Biochemist: A loop phenylalanine marks one edge of this site on large ribosomal subunit protein bL25 from Haemophilus influenzae.

The target sequence is: MAFKFNAEVRTAQGKGASRRLRHNGQIPAIVYGGSEEPVSIILNHDELNNAQAHESFYSEVITLVIGGKEVAVKVQAMQRHPFKPKLVHIDFKRA

The starting minibinder, 63 residues long, is: SNNESPESARMRQLYRLKRILYEEDKADFEDLLPREGQGNGEKKAAYERMIAILEELIAALPQ

The predicted pose of the binder on its target:
Amino acid sequence: MAFKFNAEVRTAQGKGASRRLRHNGQIPAIVYGGSEEPVSIILNHDELNNAQAHESFYSEVITLVIGGKEVAVKVQAMQRHPFKPKLVHIDFKRA
Amino acid sequence: SNNESPESARMRQLYRLKRILYEEDKADFEDLLPREGQGNGEKKAAYERMIAILEELIAALPQ
Repeated sequence: MAFKFNAEVRTAQGKGASRRLRHNGQIPAIVYGGSEEPVSIILNHDELNNAQAHESFYSEVITLVIGGKEVAVKVQAMQRHPFKPKLVHIDFKRA
Repeated sequence: SNNESPESARMRQLYRLKRILYEEDKADFEDLLPREGQGNGEKKAAYERMIAILEELIAALPQ
């Protein structure tokens, strides 16, 4: 299965910014590895939560579209909500 | 002043971004959690430990 997600570069950080994005149905993530600078991004929560239910999500290369540019990544880490079936944040490593 | 390698600079930025992310999670988690004494202290301590590790990693990088 081919996984592809639109992402925004994240520019606001901290407690208030984190709450606002989560209230808007979004989750924060970071993309790192390779020779480019690490970047903070924002993704749609429900899209990622639905995709992560597939085992292949954790084994296959994922395409992130960041500012119109496709970036190949793999899931490196995921934090889940301790009490709800929700994602908290995701680490992606460039493939 | 010093000349940090590109690789070291990327690692510093990575650790900084991860630290911020865990601090945000901790703050949001504290607002949603029941009062201390219902197992929430273990989860808070885990976030604090991750933040401390990231601070140590940043401190270990060249200036």

How do they meet?

Structural biologist: Mostly through the binder's first helix, which crosses the target's strands and reaches a basic patch around target Arg19 and Arg22. All structures and binding outcomes here are computed, not measured, and may be mistaken.

Biochemist: The first trial makes the binder swaps Arg10→Trp, Lys18→Asn and Asp25→Trp, all in that helix. What happens?

Structural biologist: It comes out far behind the start in the prediction. Originally, binder Arg10 hydrogen-bonds to the backbone of target Ser35, while Lys18 and Asp25 form salt bridges with target Asp91 and Arg22. The variant cannot be placed reliably, so blaming lost charges or added bulk is only an inference.

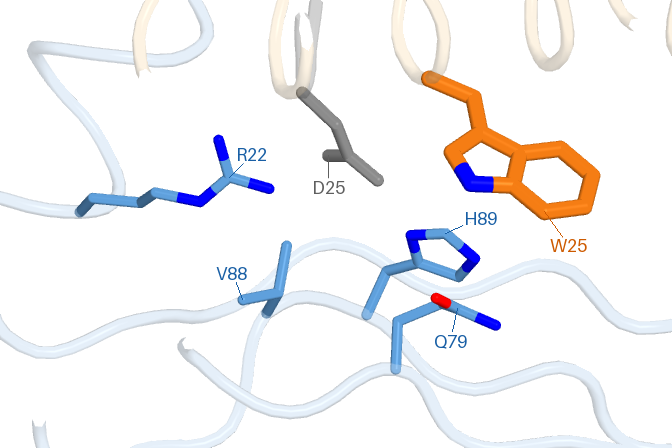
Asp25→Trp overlaid on the earlier pose near target Arg22, Val88 and His89, with the old side chain gray, the new one orange and target residues blue. Here and below, any dashes link polar atoms that lie close in one sampled model; the description keeps to bonds found in a majority of the models.

Biochemist: What about Glu24→Val, Asp28→Thr and Phe29→Trp?

Structural biologist: By the model, this is less likely to bind than the start. Its pose is uncertain, but it removes acids that pair with target Arg10, Arg19 and Arg22, plausibly a cost against such a positive surface.

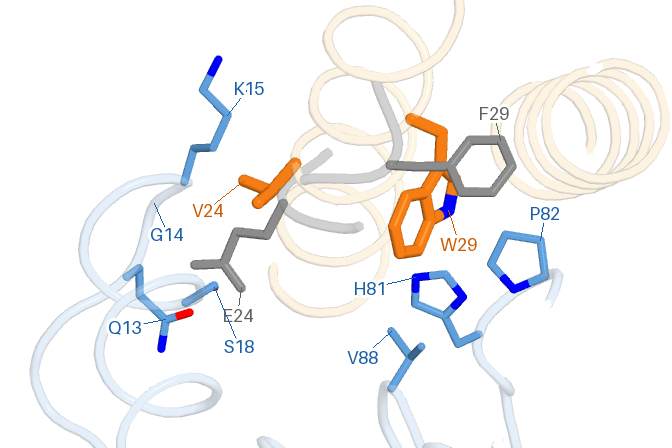
Glu24→Val and Phe29→Trp, with target Gly14, Ser18, Pro82 and Val88.

Biochemist: And Glu24→Asp, Asp25→Leu and Asp31→Glu?

Structural biologist: That comes out far ahead in the prediction and becomes the current lead. Binder Asp24 keeps the bridge to target Arg10 and hydrogen-bonds to target Gly16 and Ser18. Leu25 gives up a bridge to target Arg22 and rests against Val88 and His89, which may suit a nonpolar neighbor. Glu31 still pairs with target Arg19. Elsewhere, binder Glu36 gains a bridge to target Lys84. No single swap can take the credit.

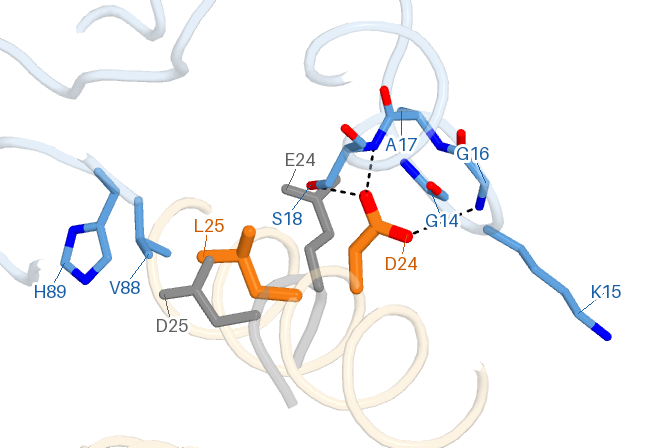
Glu24→Asp and Asp25→Leu, with target Gly16, Ser18, Val88 and His89.

Biochemist: From there, what do Glu31→Asp and, in the second helix, Leu54→Asn do?

Structural biologist: They make binding more likely, by the model, and both carry forward. Binder Leu54 has no lasting target contact, whereas the amide of Asn54 hydrogen-bonds to target Gln79. Asp31 keeps the bridge to target Arg19 and also nestles against it. Either swap could contribute.

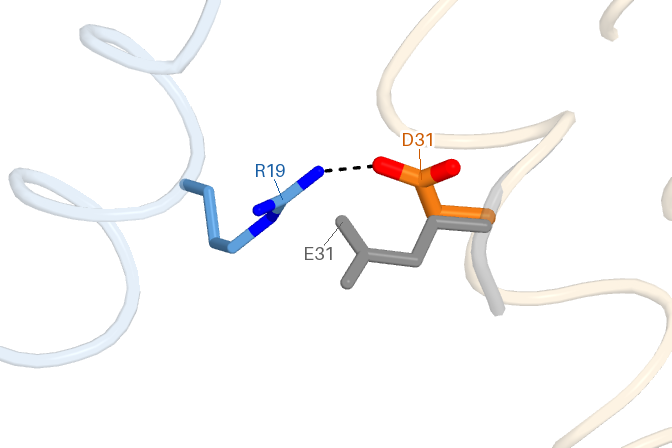
Glu31→Asp beside target Arg19.

Biochemist: How do Leu17→Val, Asp31→Gln and Glu36→Trp fare?

Structural biologist: They fall behind the current lead in the prediction. Binder Leu17 spans target Ile30, Pro38 and Val39, but the shorter valine reaches only Ile30. The other swaps remove salt bridges to target Arg19 and Lys84, so both packing and charge pairing may suffer.

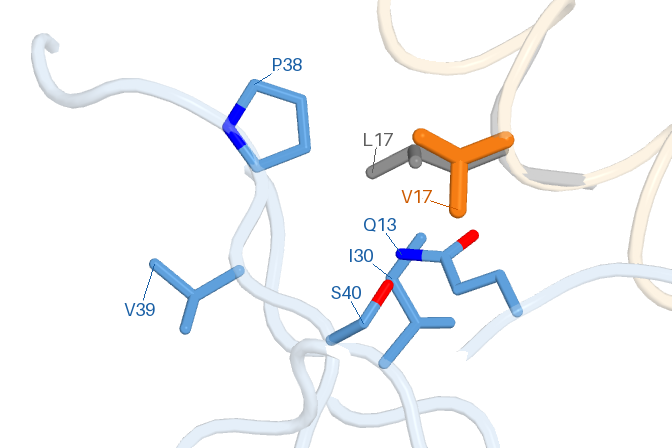
Leu17→Val, with target Ile30, Pro38 and Val39.

Biochemist: Suppose the swaps are Leu17→Gln, Asp24→Glu and Leu32→Glu.

Structural biologist: Then the design is less likely to bind, by the model. Binder Gln17 trades nonpolar packing for hydrogen bonds to target Gln13 and Ser40, perhaps a poor exchange. Glu24 retains the bridge to target Arg10, while Glu32 loses leucine's contact with target Arg22.

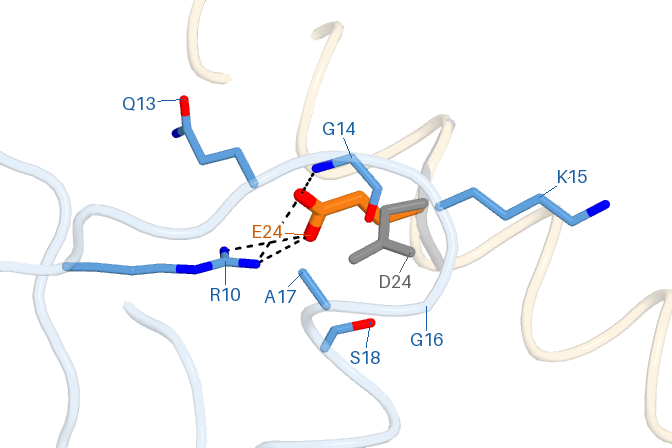
Asp24→Glu, with target Arg10, Gln13, Gly14 and Ser18.

Biochemist: What of Asp24→Asn, Glu36→Leu and Ala46→Tyr?

Structural biologist: The prediction puts that trial far behind. Binder Asn24 is about the size of aspartate but neutral, and it bonds to the backbone of target Gln13 instead of pairing with target Arg10. Leu36 loses the bridge to target Lys84. Tyr46 adds a hydrogen bond to target His81, but the missing charges may matter more.

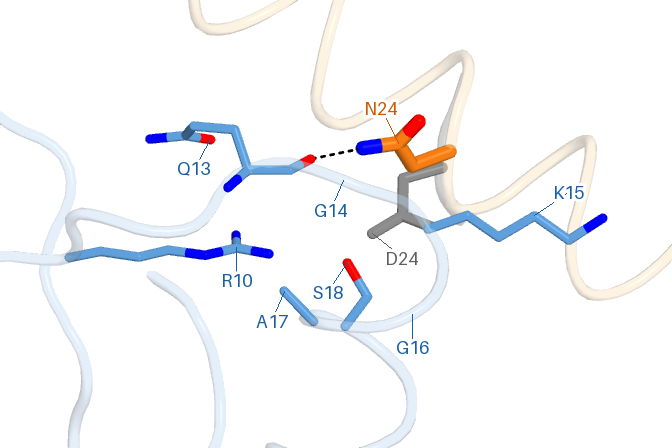
Asp24→Asn, with target Arg10, Gln13 and Ser18.

Biochemist: And Asp24→Glu alongside Glu56→Ala?

Structural biologist: It comes out about level in the prediction, so the current lead stays. Either acid at binder position 24 pairs with target Arg10 and hydrogen-bonds to Ser18, and position 56, in the second helix, makes no regular contact either way. This suggests that the earlier setback involving Glu24 owes more to Gln17 or Glu32.

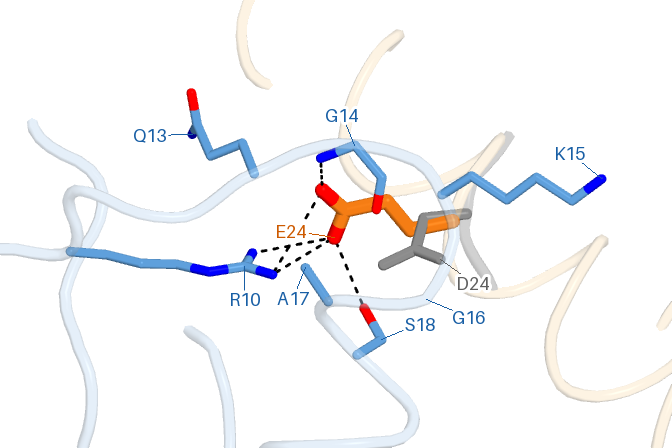
Asp24→Glu among target Arg10, Gly14, Gly16 and Ser18.

Biochemist: Where do Arg10→Ser, Lys18→Ile and Tyr47→Thr land?

Structural biologist: Far behind, in the prediction. Binder Arg10 lies along the target loop from Ser35 to Pro38, which serine only grazes. Ile18 cannot form a salt bridge with target Asp91. Tyr47 hydrogen-bonds to target His81 and covers Pro82 and Phe83, whereas threonine keeps just Pro82. Shorter side chains seem to loosen several regions together.

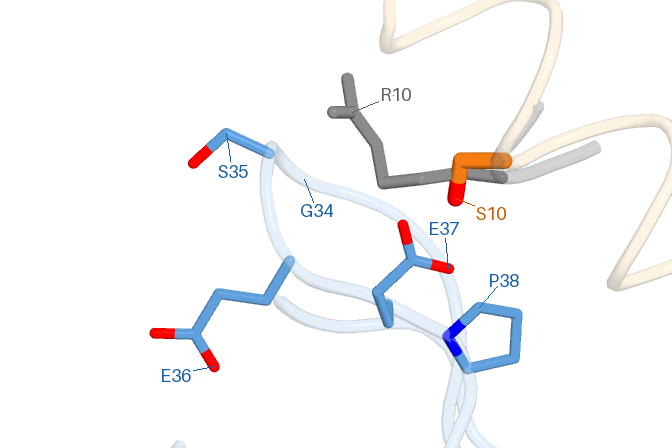
Binder Arg10→Ser beside the target loop from Gly34 to Pro38.

Biochemist: What about Lys43→Asn and Asn54→Thr, both in the second helix?

Structural biologist: The model makes that variant less likely to bind. Binder residue 43 still meets target Phe83, but Thr54 loses the hydrogen bond to target Gln79. Threonine's shorter reach is a possible cause, though the swaps are not separated.

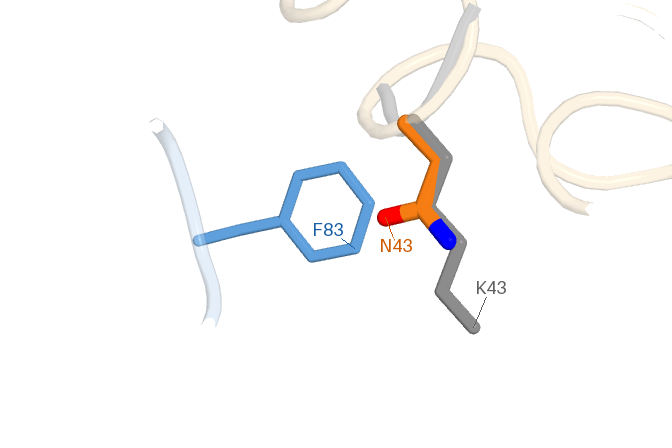
Lys43→Asn beside target Phe83.

Biochemist: Next, Asp24→Glu, Leu25→Ala and Asp28→Met?

Structural biologist: This comes out ahead in the prediction and becomes the current lead. Binder Met28 gives up aspartate's bridges to target Arg19 and Arg22, and lies against Arg22 and Val88 instead. Ala25 only brushes target Val88 and His89, where leucine sat, and Glu24 holds on to target Arg10. Methionine may be using room that alanine frees, but the gain belongs to the combination.

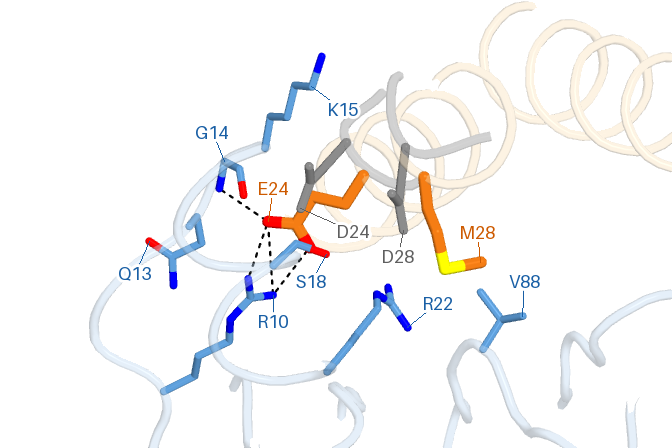
Asp24→Glu and Asp28→Met, with target Arg10, Ser18, Arg22 and Val88.

Biochemist: On that background, what follows from Ala25→Tyr, Lys43→Trp and Asn54→Tyr?

Structural biologist: Binding becomes far less likely, by the model. Binder Tyr25 reaches target Gln79, Val88 and the backbone of Arg80, but Trp43 loses target Phe83 and Tyr54 loses the bond to Gln79. Binder Tyr22 and Phe29 also lose contacts, so the larger rings may disturb the surrounding fit.

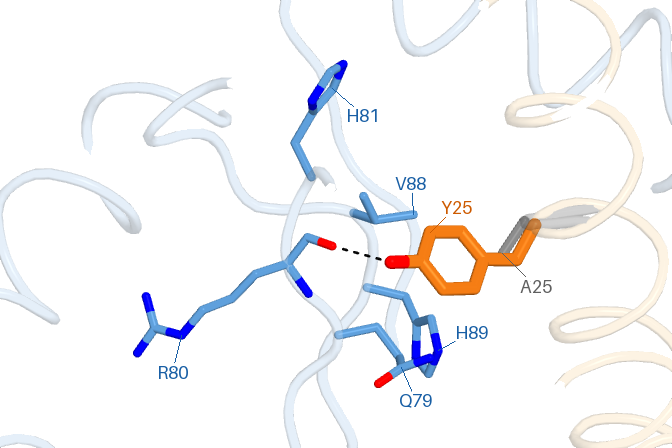
Ala25→Tyr, with target Gln79, Arg80 and Val88.

Biochemist: How about Leu21→Met, Glu56→Ala and Leu57→Lys?

Structural biologist: The prediction is essentially unchanged, and none is kept. Binder Met21 retains leucine's contacts with target Ile30 and His89, though not Pro28. Position 56 stays out of the interface, and 57 only skims target Gln79 before and after.

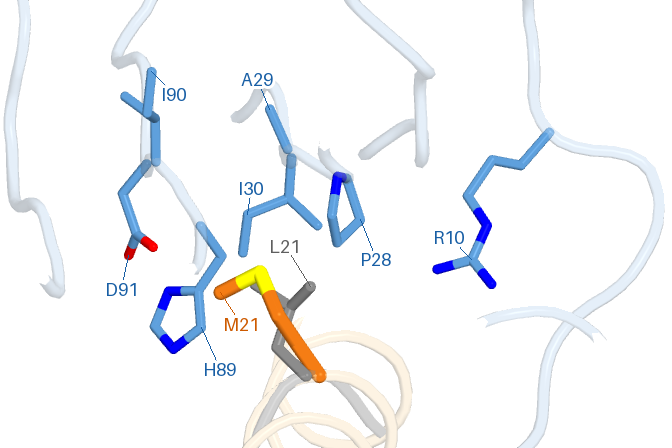
Leu21→Met, with target Pro28, Ile30 and His89.

Biochemist: And Ala25→Phe with Phe29→Trp?

Structural biologist: That pair comes out behind in the prediction. Binder Phe25 settles against target Pro28, Val88 and His89, and Trp29 keeps target His81, Pro82 and Val88. However, binder Leu17 loses target Ile30, Val39 and Ser40. Extra bulk at one point may ease the helix away at another.

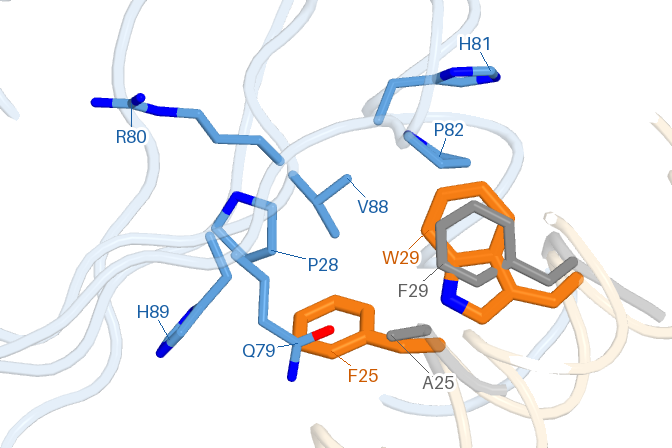
Phe29→Trp and Ala25→Phe, with target Pro28, Pro82, Val88 and His89.

Biochemist: What does Leu21→Met do together with Lys43→Ala?

Structural biologist: By the model, it is about as likely to bind as the current lead, which stays. Binder Met21 again meets target Ile30 and His89, with Ala29 replacing Pro28. Even alanine at 43 touches target Phe83, so lysine's charge seems dispensable there.

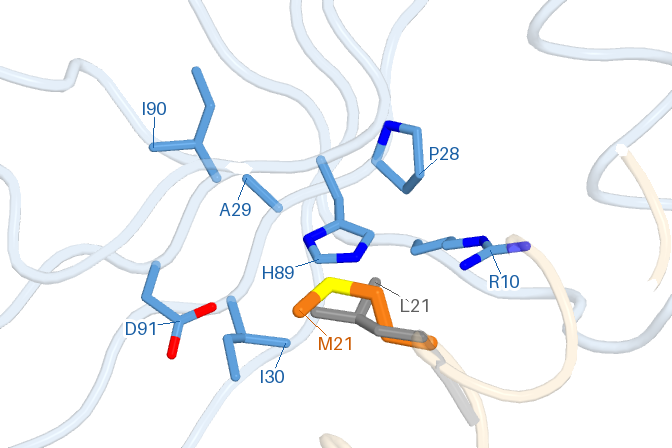
Leu21→Met, with target Ala29, Ile30 and His89.

Biochemist: Then Lys43→Ile and Met50→Tyr?

Structural biologist: They come out far behind in the prediction. Binder Ile43 keeps target Phe83, while Tyr50 keeps methionine's contact with target Pro82 but loses Gln79. The bond from binder Tyr47 to target His81 goes too, as does the bridge from binder Glu36 to target Lys84. A rigid ring may fit beside this loop less easily than flexible methionine.

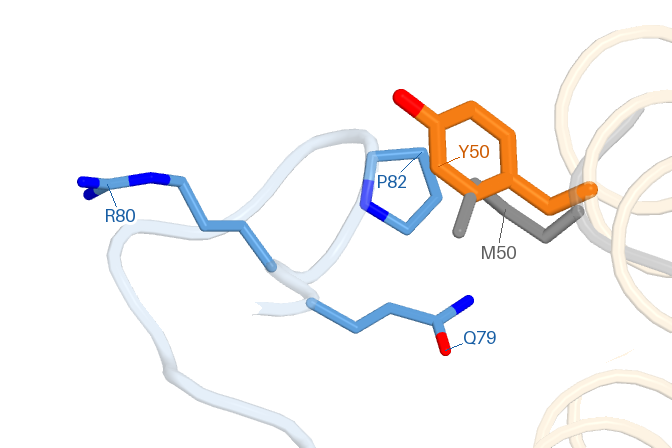
Met50→Tyr, with target Gln79, Arg80 and Pro82.

Biochemist: What about Leu21→Met, Leu57→Lys and Pro62→Asp?

Structural biologist: That is roughly a tie in the prediction, and nothing carries forward. Binder Met21 covers much the same nonpolar patch as leucine, Lys57 hardly reaches target Gln79, and position 62, in the binder's tail, has no consistent contact as either residue.

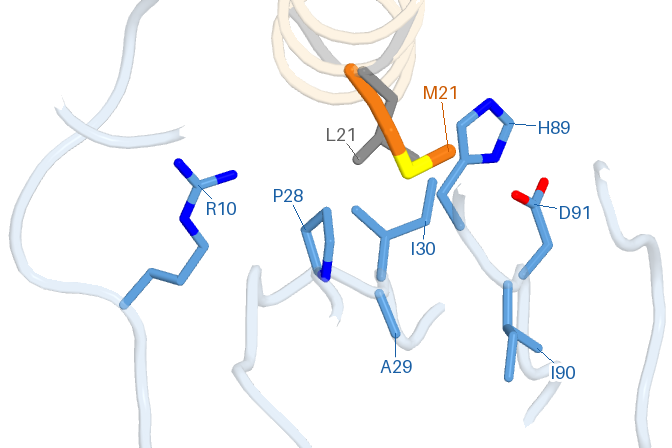
Leu21→Met among target Pro28, Ala29, Ile30 and His89.

Biochemist: And Ala25→Phe with Tyr47→Phe?

Structural biologist: The model rates it less likely to bind. Without the hydroxyl, binder Phe47 still covers target His81 through Phe83 but loses the hydrogen bond. Phe25 again adds local packing while binder Leu17 loses target Val39 and Ser40. Either effect could be responsible.

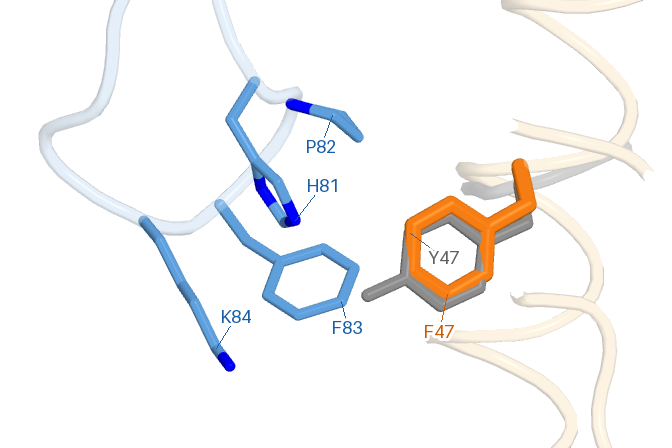
Tyr47→Phe, with target His81, Pro82 and Phe83.

Biochemist: How do Gln13→Lys, Lys18→Leu and Asn54→Leu compare?

Structural biologist: They trail far behind in the prediction. In the current lead, binder Gln13 touches target Pro38, Lys18 meets target Tyr32 and Asp91, and Asn54 bonds to target Gln79. None of the replacements holds a contact, and the binder sits differently, so those polar residues may help set its position.

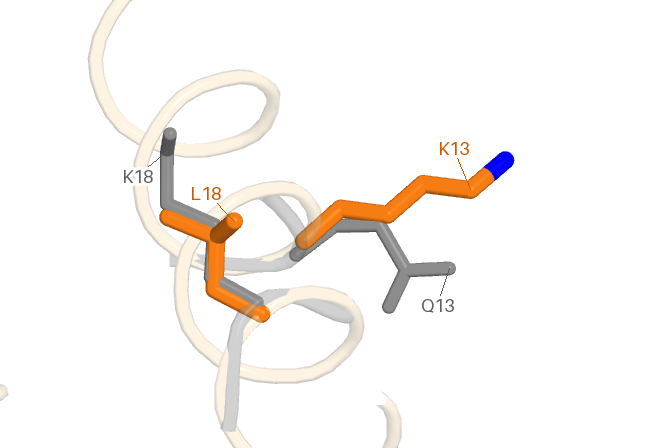
Lys18→Leu and Gln13→Lys, with the old binder overlaid on the new pose and no target residue near enough to draw.

Biochemist: Which design is best overall?

Structural biologist: The lead that introduces Met28, which is far ahead of the start in the prediction and has a confidently modelled interface. Its net swaps are Asp25→Ala, Asp28→Met and Leu54→Asn.

Its sequence is: SNNESPESARMRQLYRLKRILYEEAKAMFEDLLPREGQGNGEKKAAYERMIAINEELIAALPQ

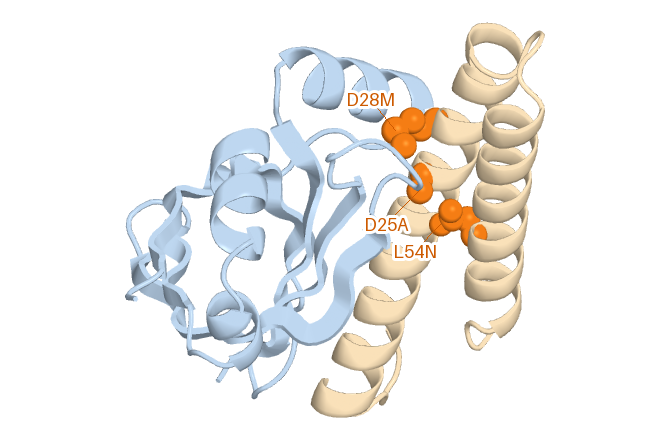
The whole final complex, with the target pale blue, the binder pale orange and side chains that differ from the start as orange spheres.

Biochemist: So what does this target want from a binder?

Structural biologist: The predictions favor a nonpolar center flanked by matched charges, though grouped swaps make each preference an inference. Over the target's strands, they favor binder Leu17, leucine or methionine at 21, and Ala25 together with Met28. Around these, they favor binder Arg10 along the target's Ser35 loop, Lys18 facing target Asp91, either acid at 24 facing target Arg10, and binder Glu36 facing target Lys84. On the second helix, Tyr47 and Met50 suit the target's Pro82 loop, and Asn54 offers an amide to target Gln79.

The combinations to avoid, by these predictions, put an aromatic ring at binder position 25 or 50, shorten Leu17 or make it polar, remove the charge at 18, 24 or 36, or give up the hydrogen bonds at 47 and 54.